Side-chain choices in a minibinder for a tail assembly chaperone

A phenylalanine, with methionine, leucine and isoleucine nearby, marks a hydrophobic patch on the helices of the target, a tail assembly chaperone from Ktedonobacteraceae. An 88-residue minibinder lays its fourth helix on this patch, while its first helix and a loop meet the target's strands. All structures and binding outcomes here are a computer model's predictions, not measurements.

Target sequence, possibly one domain of the protein: MSEQFLFDDFFVAQDASDEGELIEVEINDRLVPVYIKRGLSFEDKAAAKAVGVKQRVKPNGEVEIVSMDEAAFAVELLYRCIVSWPFVYSSGRKVPVSRENIRLMLSEGAEAVAQVLLQRINKKREAKQPFTTPSE

Starting binder: SLKRRYLKKANDLIRKRYDKLSEEKRKEAEEIKEQIKNAKSDDEIYELQRKLNDVLGVVSAIGKPTKKDREERSKAILEFLDADDSNN

Each variant carries a mutation in the template, the best binder so far, which is replaced only where stated.

(1) L13→S alters a leucine in the binder's first helix that rests against target E26. The mutation is expected to reduce affinity greatly. The model cannot place the binder reliably, perhaps because small, polar serine removes nonpolar support beside the target's strand.

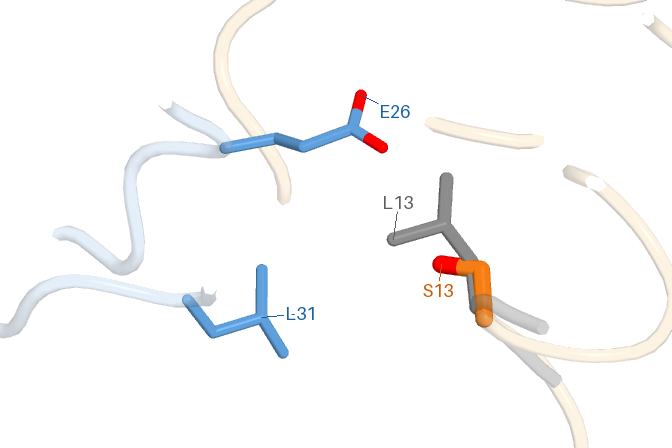
L13→S laid onto the template's pose, with the old side chain gray, the new one orange and target E26 and L31 blue. These views use one predicted model apiece and draw its polar contacts as dashes; only those that persist from model to model count as bonds in the text.

(2) I77→R replaces a fourth-helix isoleucine that touches target F73, L77 and I121. Predicted affinity falls sharply, and no dependable binding mode emerges. The likely cause is the cost of burying a long, charged side chain among hydrophobic ones.

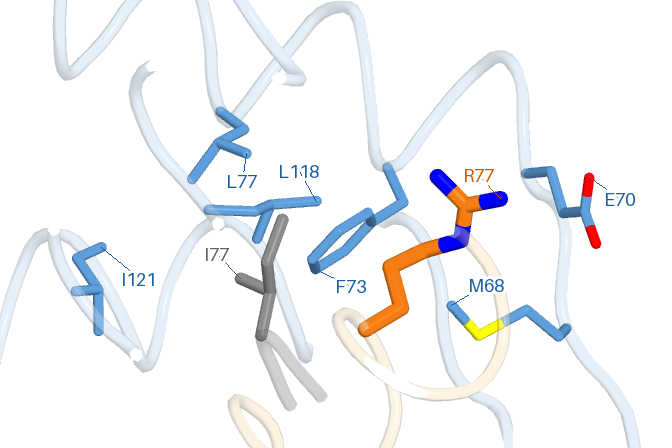
I77→R among target M68, E70, F73, L77, L118 and I121.

(3) D85→E lengthens an acidic residue in the binder's tail that only grazes target F42 and K49. Affinity is expected to stay about the same. Glutamate contacts F42 and forms a salt bridge with K49, but such pairings may be worth little on a mobile tail.

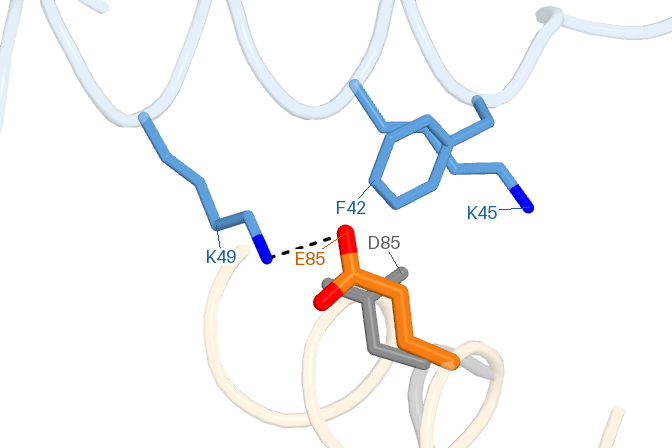
D85→E with target F42, K45 and K49.

(4) R70→K exchanges a fourth-helix arginine lying against target E70 and E111. The model predicts little change in affinity. Lysine still touches E70 and forms a salt bridge with E111, suggesting that either positive side chain suits these acidic neighbours.

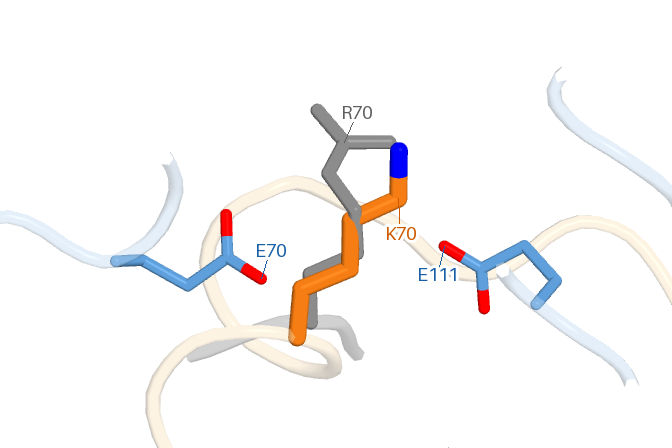
R70→K with target E70 and E111.

(5) F80→W enlarges an aromatic residue in the binder's tail that contacts target I121 and K124. Expected affinity is essentially unchanged. Tryptophan keeps I121 and trades K124 for target R125, so the larger ring seems to relocate contact without adding much.

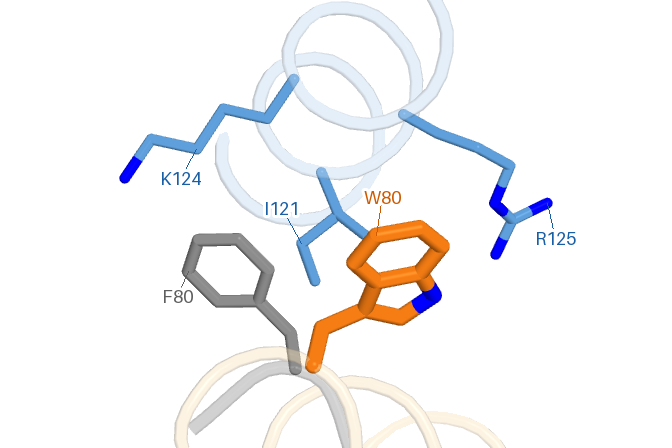
F80→W beside target I121, K124 and R125.

(6) V58→A trims a valine in the binder's loop that leans on target L31. A large reduction in affinity is expected, and the binder's placement becomes uncertain. Alanine is probably too short to preserve a close fit against the leucine.

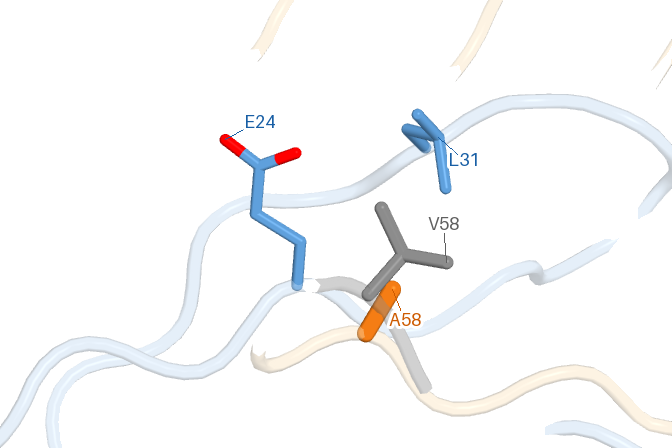
V58→A with target E24 and L31.

(7) V58→F puts an aromatic ring in place of the same valine beside target L31. This is expected to reduce affinity severely. Again the model finds no trustworthy arrangement. Since phenylalanine is amply hydrophobic, size and shape appear to matter here.

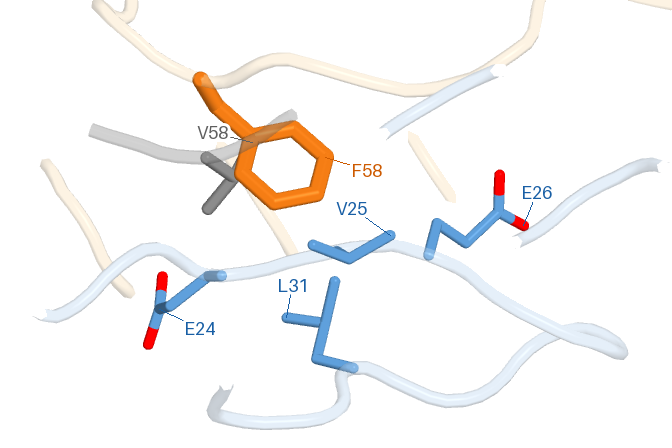
V58→F with target E24, V25, E26 and L31.

(8) S60→K changes a loop serine that touches target E26. Computed affinity drops steeply, leaving no reliable complex to inspect. Although lysine could in principle pair with glutamate, its long side chain may not fit where the loop meets the strand.

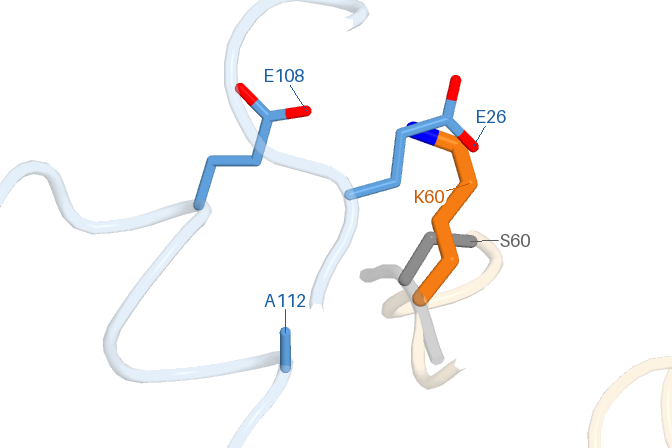
S60→K with target E26, E108 and A112.

(9) L81→E places a negative charge in the binder's tail, where leucine contacts target K45. The mutation is expected to enhance affinity, and this variant becomes the template. E81 itself has no lasting partner, and binder D82 and D84 lose their salt bridges. However, binder A61 gains contact with target E111, and binder I62 and F80 gain backbone hydrogen bonds to target Q115 and K45, respectively. The benefit is probably indirect, arising as the interface resettles.

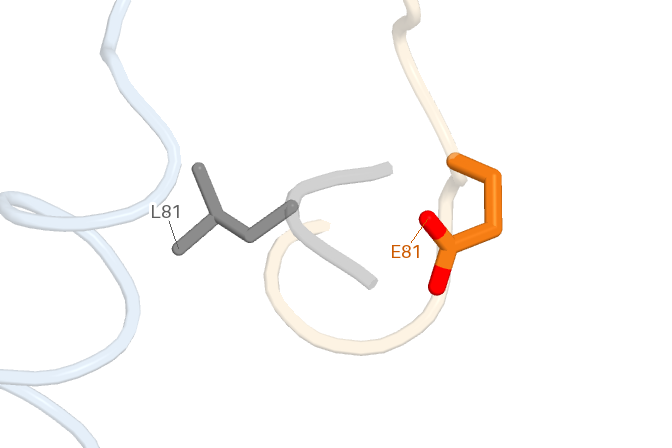
L81→E, with the old binder laid onto the new pose and no target residue near enough to draw.

(10) R17→K swaps a first-helix arginine that lies against target L31. No appreciable change in affinity is predicted. Lysine keeps that contact and adds a salt bridge to target E24, whose value may be offset by the cost of shedding water.

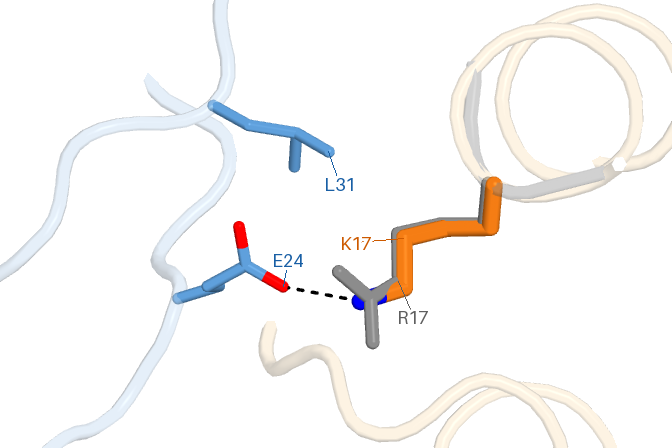
R17→K with target E24 and L31.

(11) E71→K reverses the charge of a fourth-helix residue touching target M68 and E70. It is expected to reduce affinity. Lysine retains both contacts, but binder R70 moves its salt bridge from target E70 to E111, and binder F80 loses its hydrogen bond to target K45. The added positive charge may disturb the neighbouring arginine and the seating of the helix.

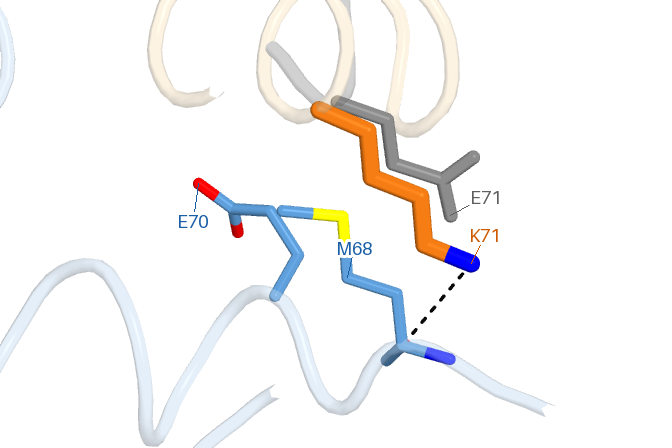
E71→K with target M68 and E70.

(12) G57→A adds a methyl group to a loop glycine in faint contact with target E24. Predicted affinity is much lower. The binder shifts, bringing A57 against target F131, and the loop loses its contacts with target E111 and Q115. Glycine may permit a backbone shape that alanine resists.

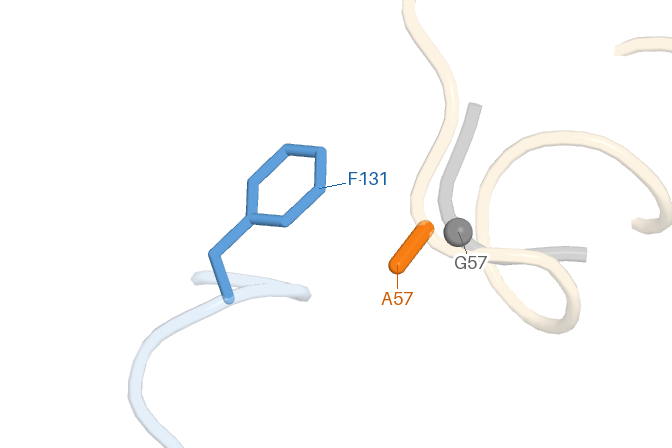
G57→A with target F131.

(13) F80→D substitutes a small acid for the ring touching target I121, K124 and R125, at a position that also makes a backbone hydrogen bond to target K45. Enhanced affinity is expected, and the mutation joins L81→E in the template. Aspartate keeps the hydrogen bond and the I121 contact while forming salt bridges with K45 and K124. Complementary charge apparently serves this basic region better than aromatic bulk.

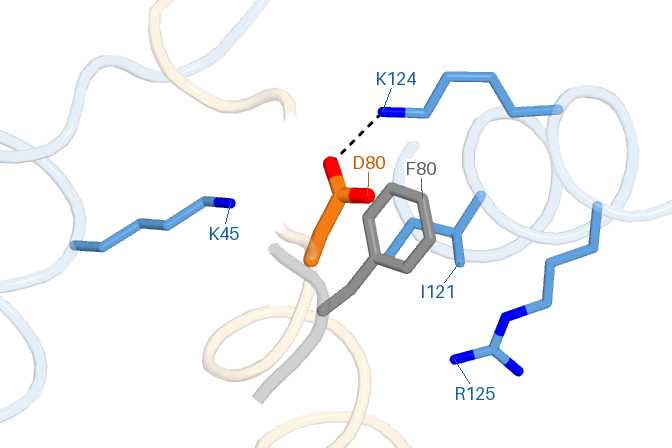
F80→D with target K45, I121, K124 and R125.

(14) V59→I extends a loop valine that contacts target I23, V25 and V116 and pairs its backbone with those of target E24 and E26. The model expects a large reduction in affinity. The backbone pairing survives, but isoleucine touches target A112 and V116, and binder A61, I62 and P65 lose contacts. One extra carbon may be enough to displace the loop.

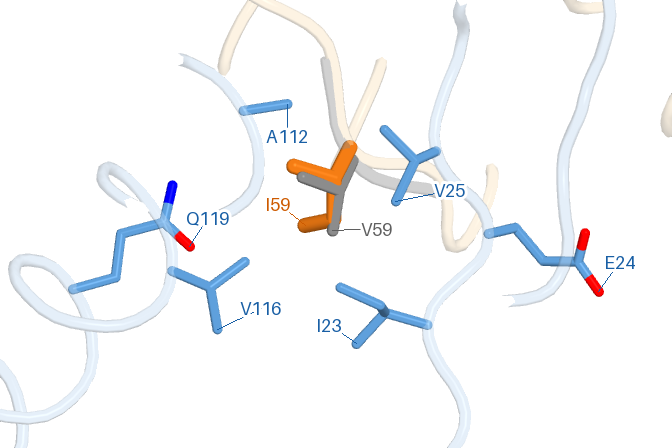
V59→I among target I23, E24, V25, A112, V116 and Q119.

(15) V58→I adds a carbon to the loop valine resting on target L31. Affinity is predicted to decline. Isoleucine keeps L31 and reaches target E24, but binder P65 parts from target E111. Its valine-like branching may explain why it is less disruptive than alanine or phenylalanine.

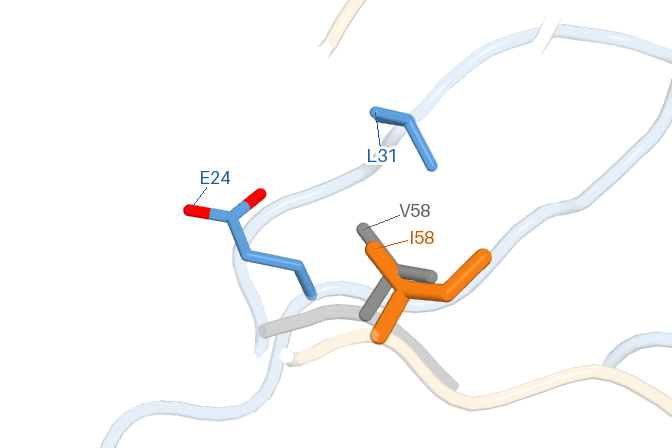
V58→I with target E24 and L31.

(16) R73→S shortens a fourth-helix residue that forms a salt bridge with target E111 and lies along target A114 and L118. This variant is expected to bind far more weakly. Serine merely brushes L118, and binder L13, A61 and P65 also lose contacts. Arginine probably contributes through both its charge and its long nonpolar stem.

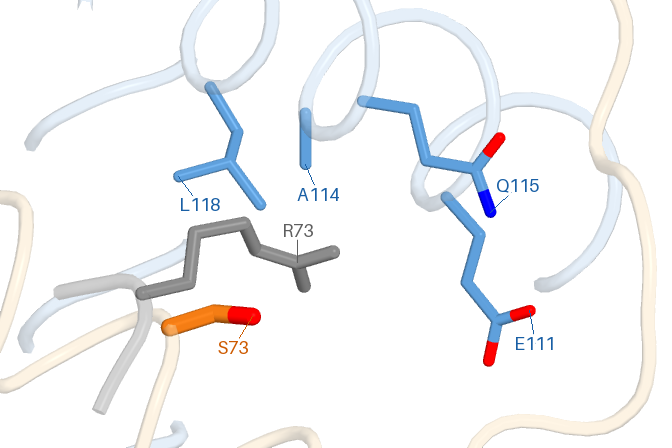
R73→S with target E111, A114, Q115 and L118.

(17) N88→E changes the binder's terminal residue, which has no persistent contact with the target. Predicted affinity holds about level. Glutamate also finds no stable partner, presumably because the chain end stays in solvent.

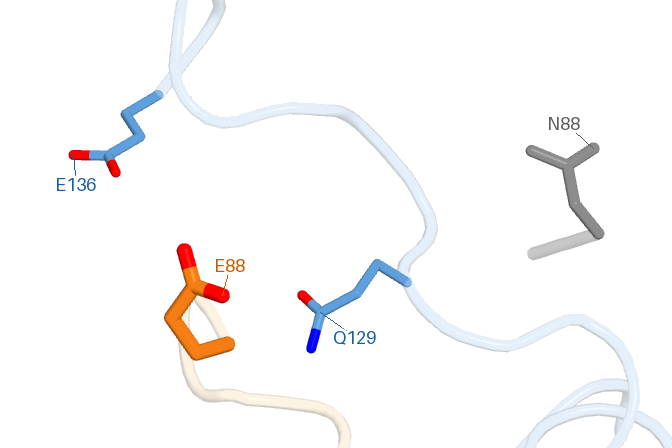
N88→E, with the old binder laid onto the new pose, and target Q129 and E136.

(18) A61→G removes a loop methyl group that touches target E108 and E111. The expected reduction in affinity is large. Glycine only skims target E108 and A112, and binder I62 loses its hydrogen bond to target Q115. Lost packing and added flexibility may both loosen the loop.

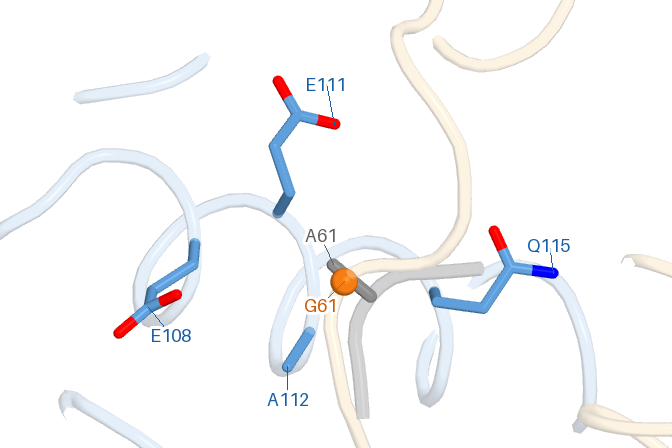
A61→G with target E108, E111, A112 and Q115.

The best design is variant 13, carrying L81→E + F80→D. Its interface is modelled with confidence, and its predicted affinity is far above that of the starting binder.

Final binder: SLKRRYLKKANDLIRKRYDKLSEEKRKEAEEIKEQIKNAKSDDEIYELQRKLNDVLGVVSAIGKPTKKDREERSKAILEDEDADDSNN

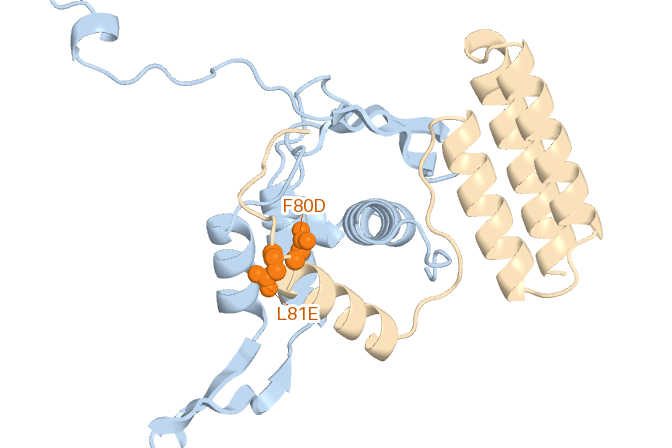
The final complex, with the target pale blue, the binder pale orange and the mutated side chains D80 and E81 as orange spheres.

Against this target, the predictions favor a closely fitted binder loop: glycine at 57, valine at 58 beside target L31, valine at 59 pairing with the target's strand, a small serine at 60 and alanine at 61. Changes of size here are best avoided, even by a single carbon. On the binder's helices, they favor leucine at 13, hydrophobic isoleucine at 77 on the nonpolar patch, and arginine at 73 reaching target E111. They disfavor serine at 13 or 73 and positive charge at 71 or 77.

In the binder's tail, the predictions favor aspartate at 80, paired with target K45 and K124, and glutamate over leucine at 81. Similar side chains appear interchangeable at binder positions 17, 70, 85 and 88, and an extra salt bridge alone does not ensure higher predicted affinity.